# Nanobody mutations against ribosomal protein bS20

Target, small ribosomal subunit protein bS20 from Myxococcia: MANHKSALKRNRQNIKRREANRVLRSGMRTQLKKAREEIQKGGADWKEGEVKAAVRSLAAMAQKGILKRTTASRRISRLMKAANAS

Starting nanobody, numbered sequentially along the chain: QVQLVETGGGLVQAGGSLRLSCAASGRAFSALYMAWFRQAPGTEREFVALINGDGSTYYADSVKGRFVISRDNDKNMAYLQMNSLKSEDTAIYYCGAARYLVSPYITKPSNIQYWGQGTQVTVSS

All structures and binding effects here were predicted by computation, and none was measured.

## Mutant 1: Arg27Lys

With Arg27Lys in the binder, the complex was predicted to be about as stable as before. The CDR1 arginine had only grazed target Glu38 and Gly49, and the lysine found no lasting partner. Exchanging positive side chains at so marginal a contact probably mattered little. The starting sequence remained the working design.

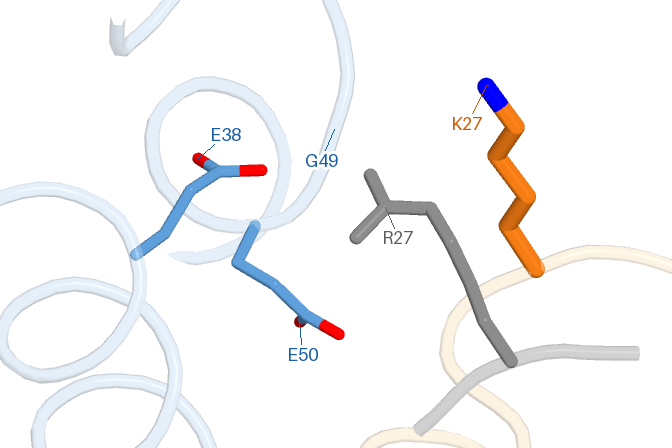
Arg27Lys, with the old side chain in gray, the new one in orange, and target Glu38, Gly49 and Glu50 in blue. Throughout, dashed lines are the polar contacts of just the one model drawn; the discussion ignores those that don't recur across predictions.

## Mutant 2: Arg27Pro, Tyr33Ala

Predicted affinity for Arg27Pro with Tyr33Ala was compromised, and this CDR1 pair was dropped. Binder Tyr33 had hydrogen-bonded to the backbone of target Leu24 and rested against Gly27, whereas the mutant could not be placed reliably. A helical glycine leaves room for a ring, which alanine probably could not fill, though the proline may also have distorted the loop.

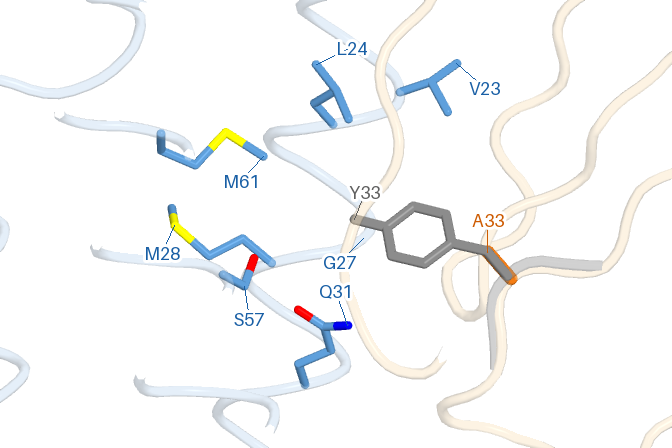
Tyr33Ala, laid onto the earlier pose, near target Val23, Leu24 and Gly27.

## Mutant 3: Tyr33Asn, Thr57Val

What Tyr33Asn and Thr57Val did to modelled binding was reduce it, so neither was kept. No dependable binding mode emerged. Binder Thr57 in CDR2 had only brushed target Val23, making the lost tyrosine ring the likelier cause, although it was not tested alone.

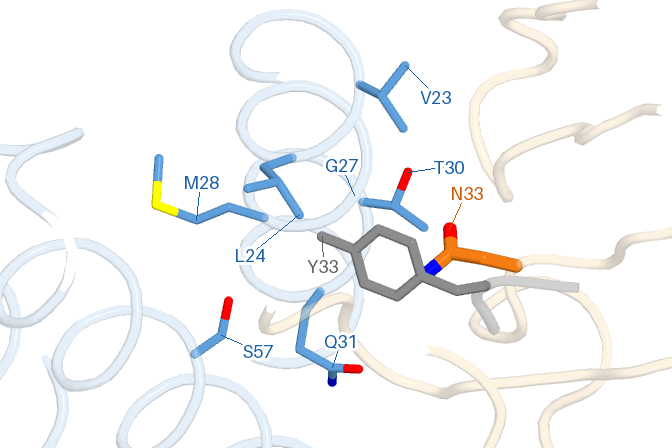
Tyr33Asn near target Val23, Leu24, Gly27 and Gln31.

## Mutant 4: Asn52Ser

Once the binder acquired Asn52Ser, the computed complex was more stable, and this became the working design. The CDR2 asparagine had lain against target Val23 and Gly27, hydrogen-bonding to Ser26 and the Val23 backbone. Serine kept the bond to target Ser26 and packed against it.

Nearby, binder Asp54 gained packing with target Ser26 and a salt bridge to Arg29, and binder Ser56 met target Val23. Binder Pro104 lost its packing against target Lys64. The shorter side chain plausibly let CDR2 settle closer to the helix.

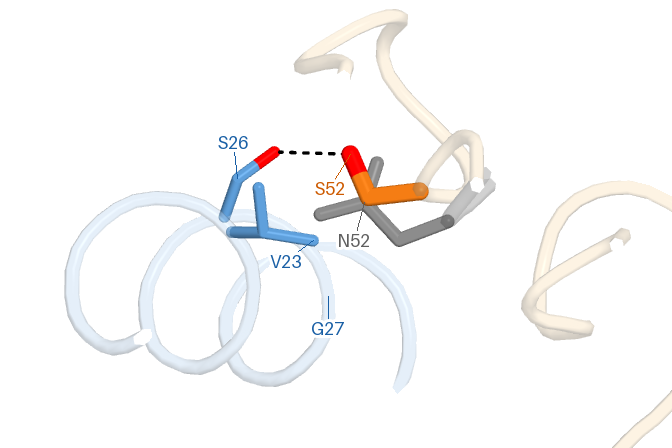
Asn52Ser beside target Val23, Ser26 and Gly27.

## Mutant 5: Asp54Asn, Tyr100Phe, Ser103Asp

Expected affinity for Asp54Asn, Tyr100Phe and Ser103Asp was compromised, and all were discarded. The mutant had no trustworthy placement. Binder position 54 lost the charge that had paired with target Arg29, and the CDR3 ring lying along target Arg56, Ser57 and Ala60 lost its hydroxyl. Binder Asp103 brought a charge near the hydrophobic target residues Leu24 and Ile66. Any of these could have contributed.

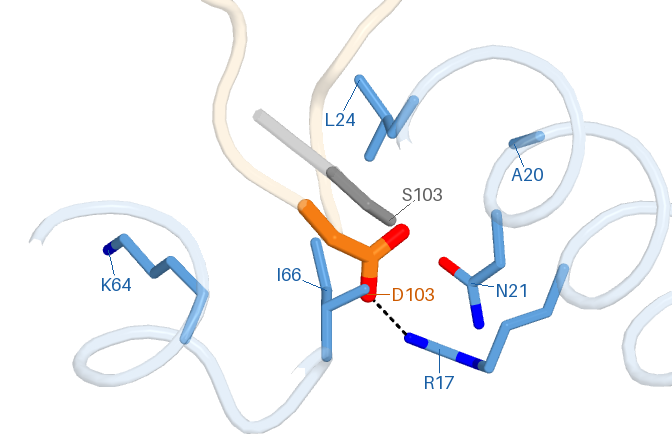
Ser103Asp near target Asn21, Leu24, Lys64 and Ile66.

## Mutant 6: Ala31Lys, Ser103Gln

Relative to the working design, Ala31Lys with Ser103Gln sharply reduced predicted binding and was rejected. Binder Ala31 had sat against target Gln31 and Lys34, while binder Ser103 made only glancing contacts. The mutant's position was uncertain, but the new lysine may have been crowded or repelled by target Lys34, and glutamine may have needed more room than serine.

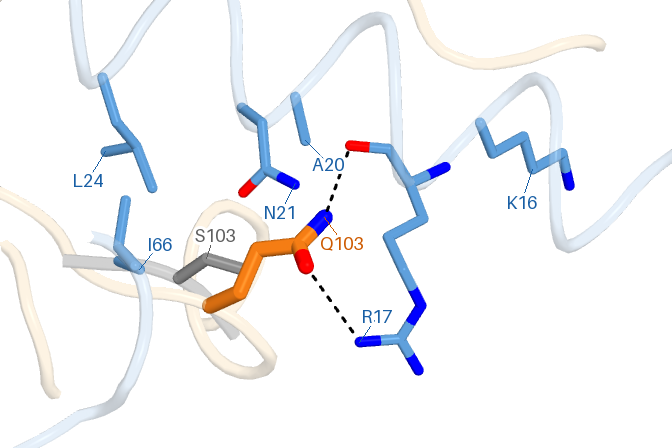
Ser103Gln near target Ala20, Asn21, Leu24 and Ile66.

## Mutant 7: Tyr100Val, Leu101Ile

With Tyr100Val and Leu101Ile in CDR3, the complex was predicted to be more stable, and both entered the working design. The tyrosine had spanned target Arg56, Ser57 and Ala60, whereas valine met only Arg56. Isoleucine packed against target Leu24, which leucine had scarcely reached. A better hydrophobic fit, or a loop stiffened by β-branched residues, could explain the gain, but the two mutations were not separated.

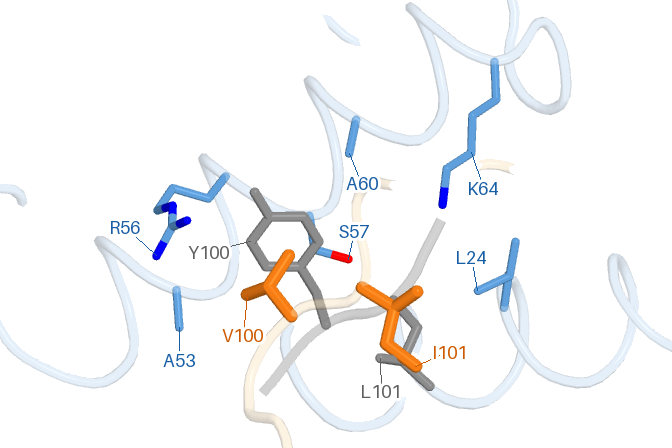
Tyr100Val and Leu101Ile with target Leu24, Arg56, Ser57 and Ala60.

## Mutant 8: Tyr33Gln, Ser52Tyr, Ile101Gly

Computed affinity for Tyr33Gln, Ser52Tyr and Ile101Gly was severely compromised, and the working design stood. No credible complex was obtained. The mutations removed the ring covering target Val23 and Gly27, put bulk beside target Ser26, and deleted a side chain resting on target Leu24. Lost packing and crowding were both plausible causes.

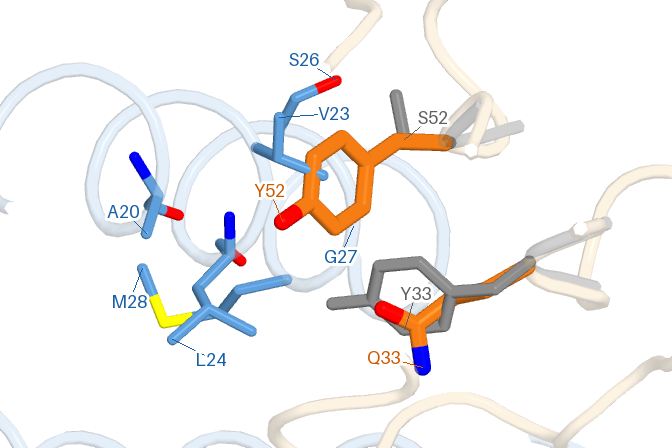
Ser52Tyr and Tyr33Gln, laid onto the earlier pose, with target Val23, Leu24, Ser26 and Gly27.

## Mutant 9: Ser30Glu, Ser52Gly, Ser103Arg

What Ser30Glu, Ser52Gly and Ser103Arg did to predicted binding was reduce it greatly, and none was retained. Binder Ser30 had skimmed target Thr30 and Lys34, binder Ser52 had hydrogen-bonded to target Ser26, and the backbone of binder Ser103 had bonded to target Lys64. Without a reliable model, the missing hydroxyl at 52 and an arginine near a target lysine remained only suspects.

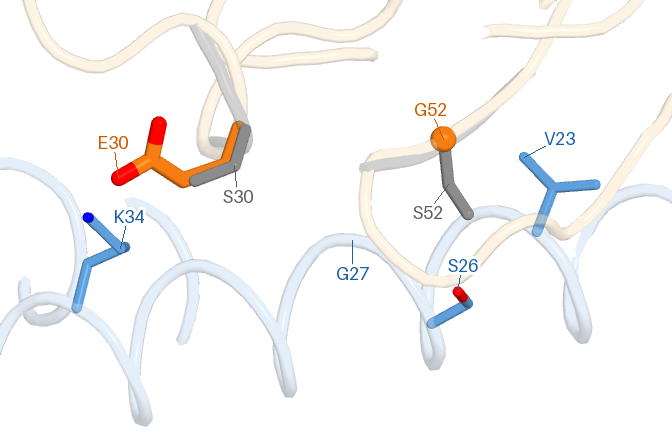
Ser30Glu and Ser52Gly, laid onto the earlier pose, near target Ser26 and Lys34.

## Mutant 10: Ala28Ser

When the binder acquired Ala28Ser, the modelled complex stayed about as stable, and the mutation was not adopted. The CDR1 alanine had lightly touched target Lys34 and Glu50. Serine hydrogen-bonded to that glutamate, while binder Asp54 lost its packing against target Ser26. The new bond may have done little more than replace bonds to water.

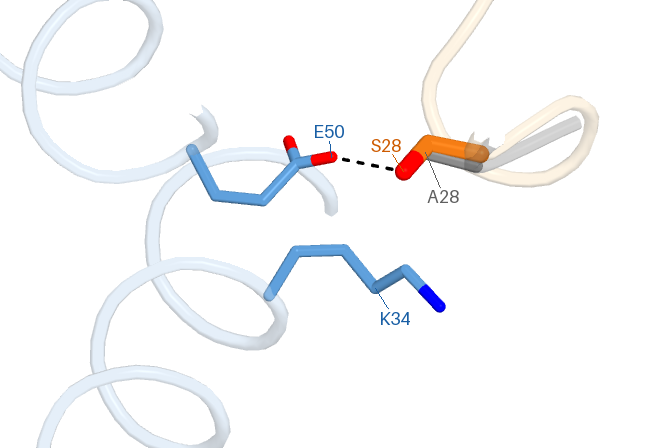
Ala28Ser beside target Lys34 and Glu50.

## Mutant 11: Ser56Ala, Thr57Asn, Pro104Ala

Predicted affinity for Ser56Ala, Thr57Asn and Pro104Ala was improved, and all three were carried forward. Binder Ala56 stayed against target Val23 but gave up serine's hydrogen bond to Ser26. Binder position 57, previously in faint contact, made a backbone hydrogen bond to target Arg22. Binder Ala104, like the proline, hardly reached target Lys64, and binder Asp54 lost its bond and packing with target Ser26. With contacts both gained and lost, the source of the improvement was unclear.

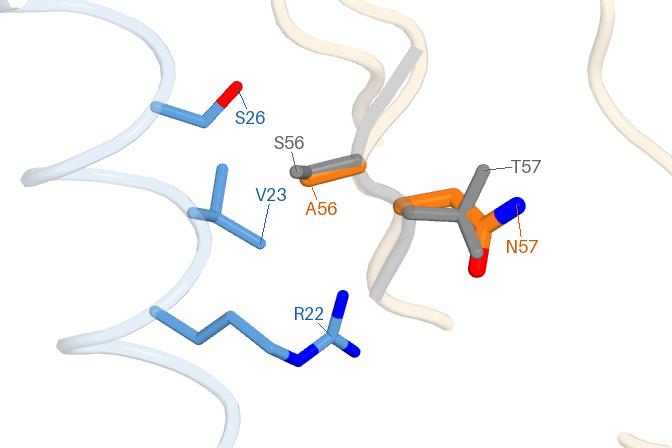
Ser56Ala and Thr57Asn with target Arg22, Val23 and Ser26.

## Mutant 12: Gly53Asp, Asn57Gly

Against the working design, Gly53Asp with Asn57Gly reduced computed binding and was set aside. The binder docked differently, with the backbone at 57 bonding to target Asn84 instead of Arg22. Binder Gly53 had grazed target Thr30, and aspartate held no consistent contact. Removing one glycine and adding another may have reshaped CDR2.

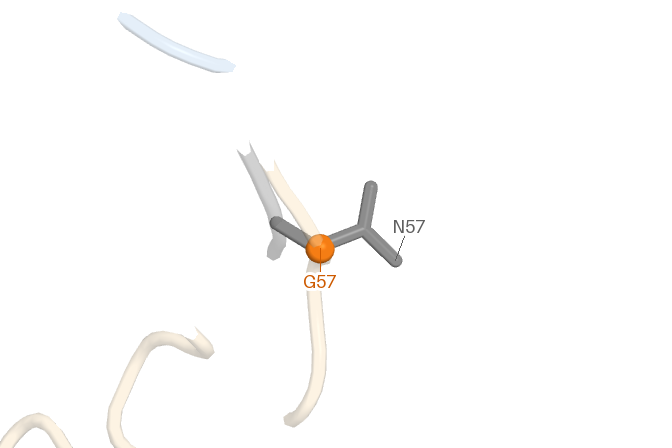
Asn57Gly, with the old binder laid onto the new pose and no target residue close enough to draw.

## Mutant 13: Tyr58Lys, Arg99Leu, Ile106Val

Given Tyr58Lys, Arg99Leu and Ile106Val, the complex was expected to be far less stable, and the set was dropped. Binder Arg99 had formed a salt bridge with target Glu50, packed against Ala53 and bonded through its backbone to Gln31. Binder Tyr58 had covered target Glu19 and Ala20, and binder Ile106 had met target Ala20 and Leu24. Leucine could not keep the salt bridge, but with no convincing placement the loss could not be assigned to one mutation.

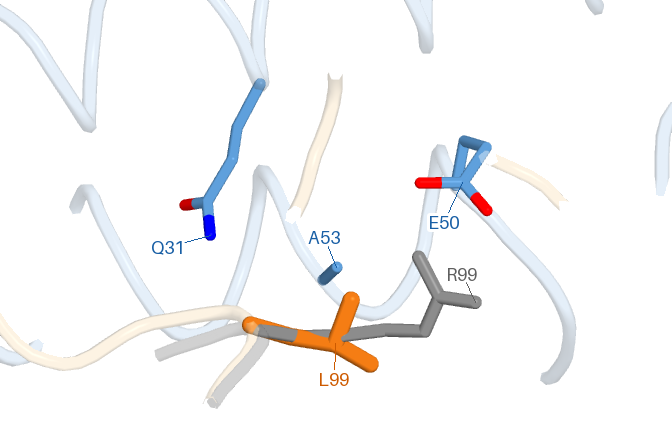
Arg99Leu, laid onto the earlier pose, with target Gln31, Glu50 and Ala53.

## Mutant 14: Tyr58Arg

Modelled affinity for Tyr58Arg alone was severely compromised, so tyrosine stayed. Arginine lay against target Lys16 and lost the ring's packing on Glu19 and Ala20. A restored hydrogen bond between binder Asp54 and target Ser26 did not compensate. This stretch of helix appeared to suit a flat ring better than a flexible positive chain, despite the nearby glutamate.

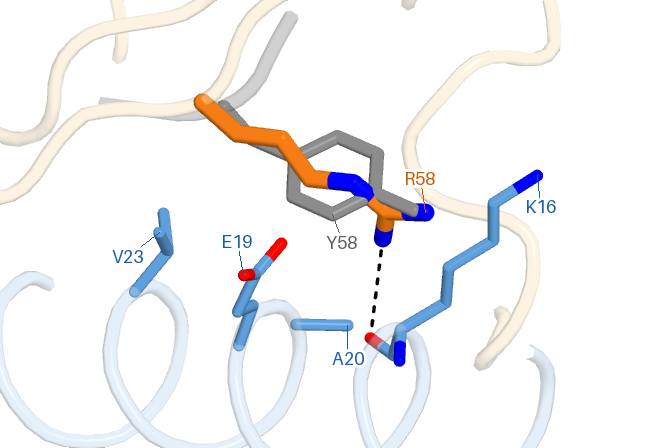
Tyr58Arg near target Lys16, Glu19, Ala20 and Val23.

## Mutant 15: Ser30Asp, Ala31Pro, Tyr58Asp

What Ser30Asp, Ala31Pro and Tyr58Asp did to expected binding was cut it steeply, and they were discarded. No well-defined complex emerged. The ring over target Glu19 and Ala20 was again missing, now with an acid that the glutamate might repel. Proline could also have disturbed CDR1 packing against target Gln31 and Lys34, whereas binder Ser30 had made little contact.

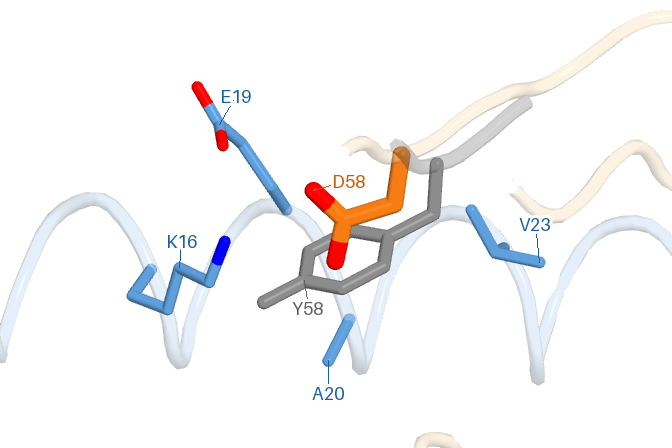
Tyr58Asp near target Lys16, Glu19, Ala20 and Val23.

## Mutant 16: Ile101Phe, Ser103Met

With Ile101Phe and Ser103Met, the predicted complex was much less stable, and neither was kept. Binder Ile101 had packed against target Leu24 and made a backbone hydrogen bond to target Lys64, which binder Ser103 only brushed. The mutant could not be positioned with confidence, perhaps because the larger side chains overfilled this space.

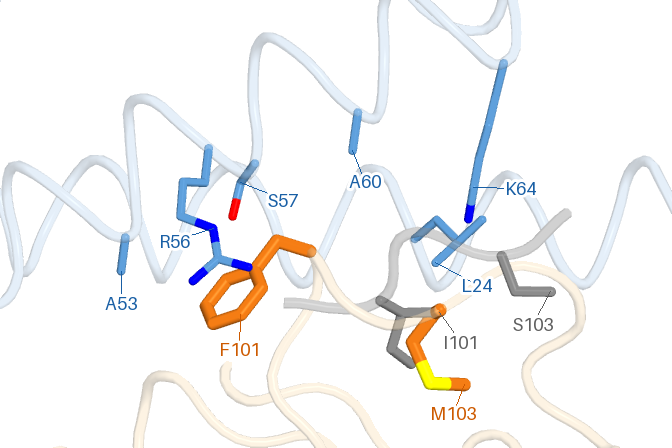
Ile101Phe and Ser103Met with target Leu24, Ala60 and Lys64.

## Mutant 17: Asp54Gly

Predicted affinity for Asp54Gly was improved, and it joined the working design. The aspartate had formed a salt bridge with target Arg29 and leaned on Thr30. Glycine instead made a backbone hydrogen bond to target Thr30, and binder Tyr58 gained packing against target Lys16. A more flexible CDR2 turn may have been worth more than the charge pair.

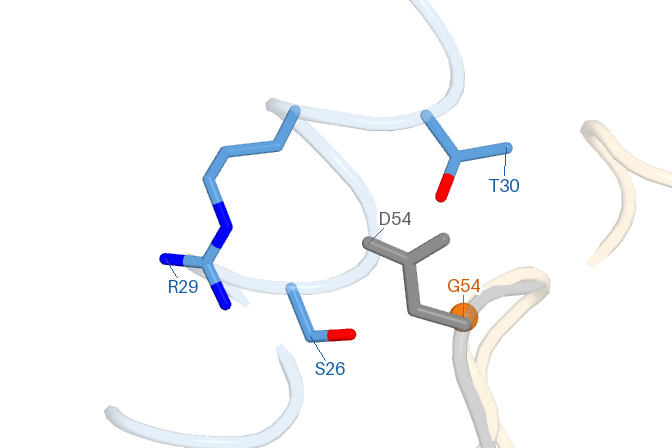
Asp54Gly beside target Ser26, Arg29 and Thr30.

## The final design and what the predictions favored

The best design carried Asn52Ser, Asp54Gly, Ser56Ala, Thr57Asn, Tyr100Val, Leu101Ile and Pro104Ala. Its predicted binding was far better than the starting nanobody's, and its interface was modelled with moderate confidence.

Final sequence: QVQLVETGGGLVQAGGSLRLSCAASGRAFSALYMAWFRQAPGTEREFVALISGGGANYYADSVKGRFVISRDNDKNMAYLQMNSLKSEDTAIYYCGAARVIVSAYITKPSNIQYWGQGTQVTVSS

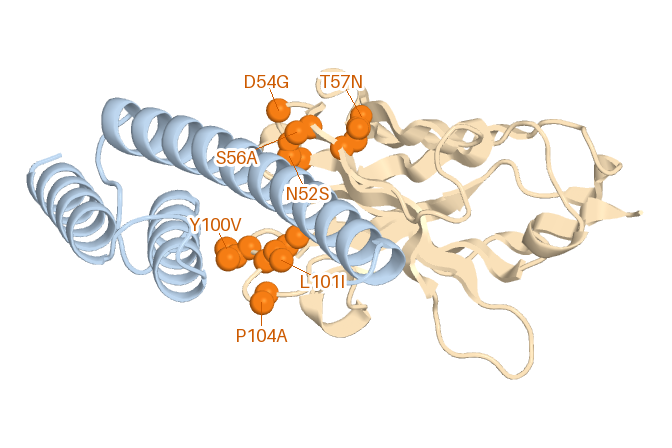
The whole final complex, with the target in pale blue, the binder in pale orange and side chains that differ from the start as orange spheres.

The predictions favored aromatic and aliphatic cover along the target helix from Lys16 to Lys34. Binder Tyr58 lay over target Lys16, Glu19 and Ala20, binder Tyr33 over target Val23, Leu24 and Gly27, and binder Ile101 and Ile106 against target Leu24. Every mutant lacking either tyrosine fared worse, though only position 58 was tested alone.

In CDR2 they favored small residues: serine at 52 and glycine at 54, each supported individually, and alanine at 56 as part of a group. In CDR3, Val100 and Val102 sufficed to meet the target helix spanning Ala53 to Ala60.

Complementary charges flanked this packing. Binder Arg99 paired with target Glu50, binder Arg27 with target Glu38 and Glu50, and the binder's framework Asp61 and Lys64 with target Lys16 and Glu19, respectively. Their individual worth was not established.

The predictions argued against charged replacements at binder position 58. On the weaker evidence of combined mutations, they also disfavored bulk at binder positions 31, 52 and 103, and either glycine or phenylalanine at 101.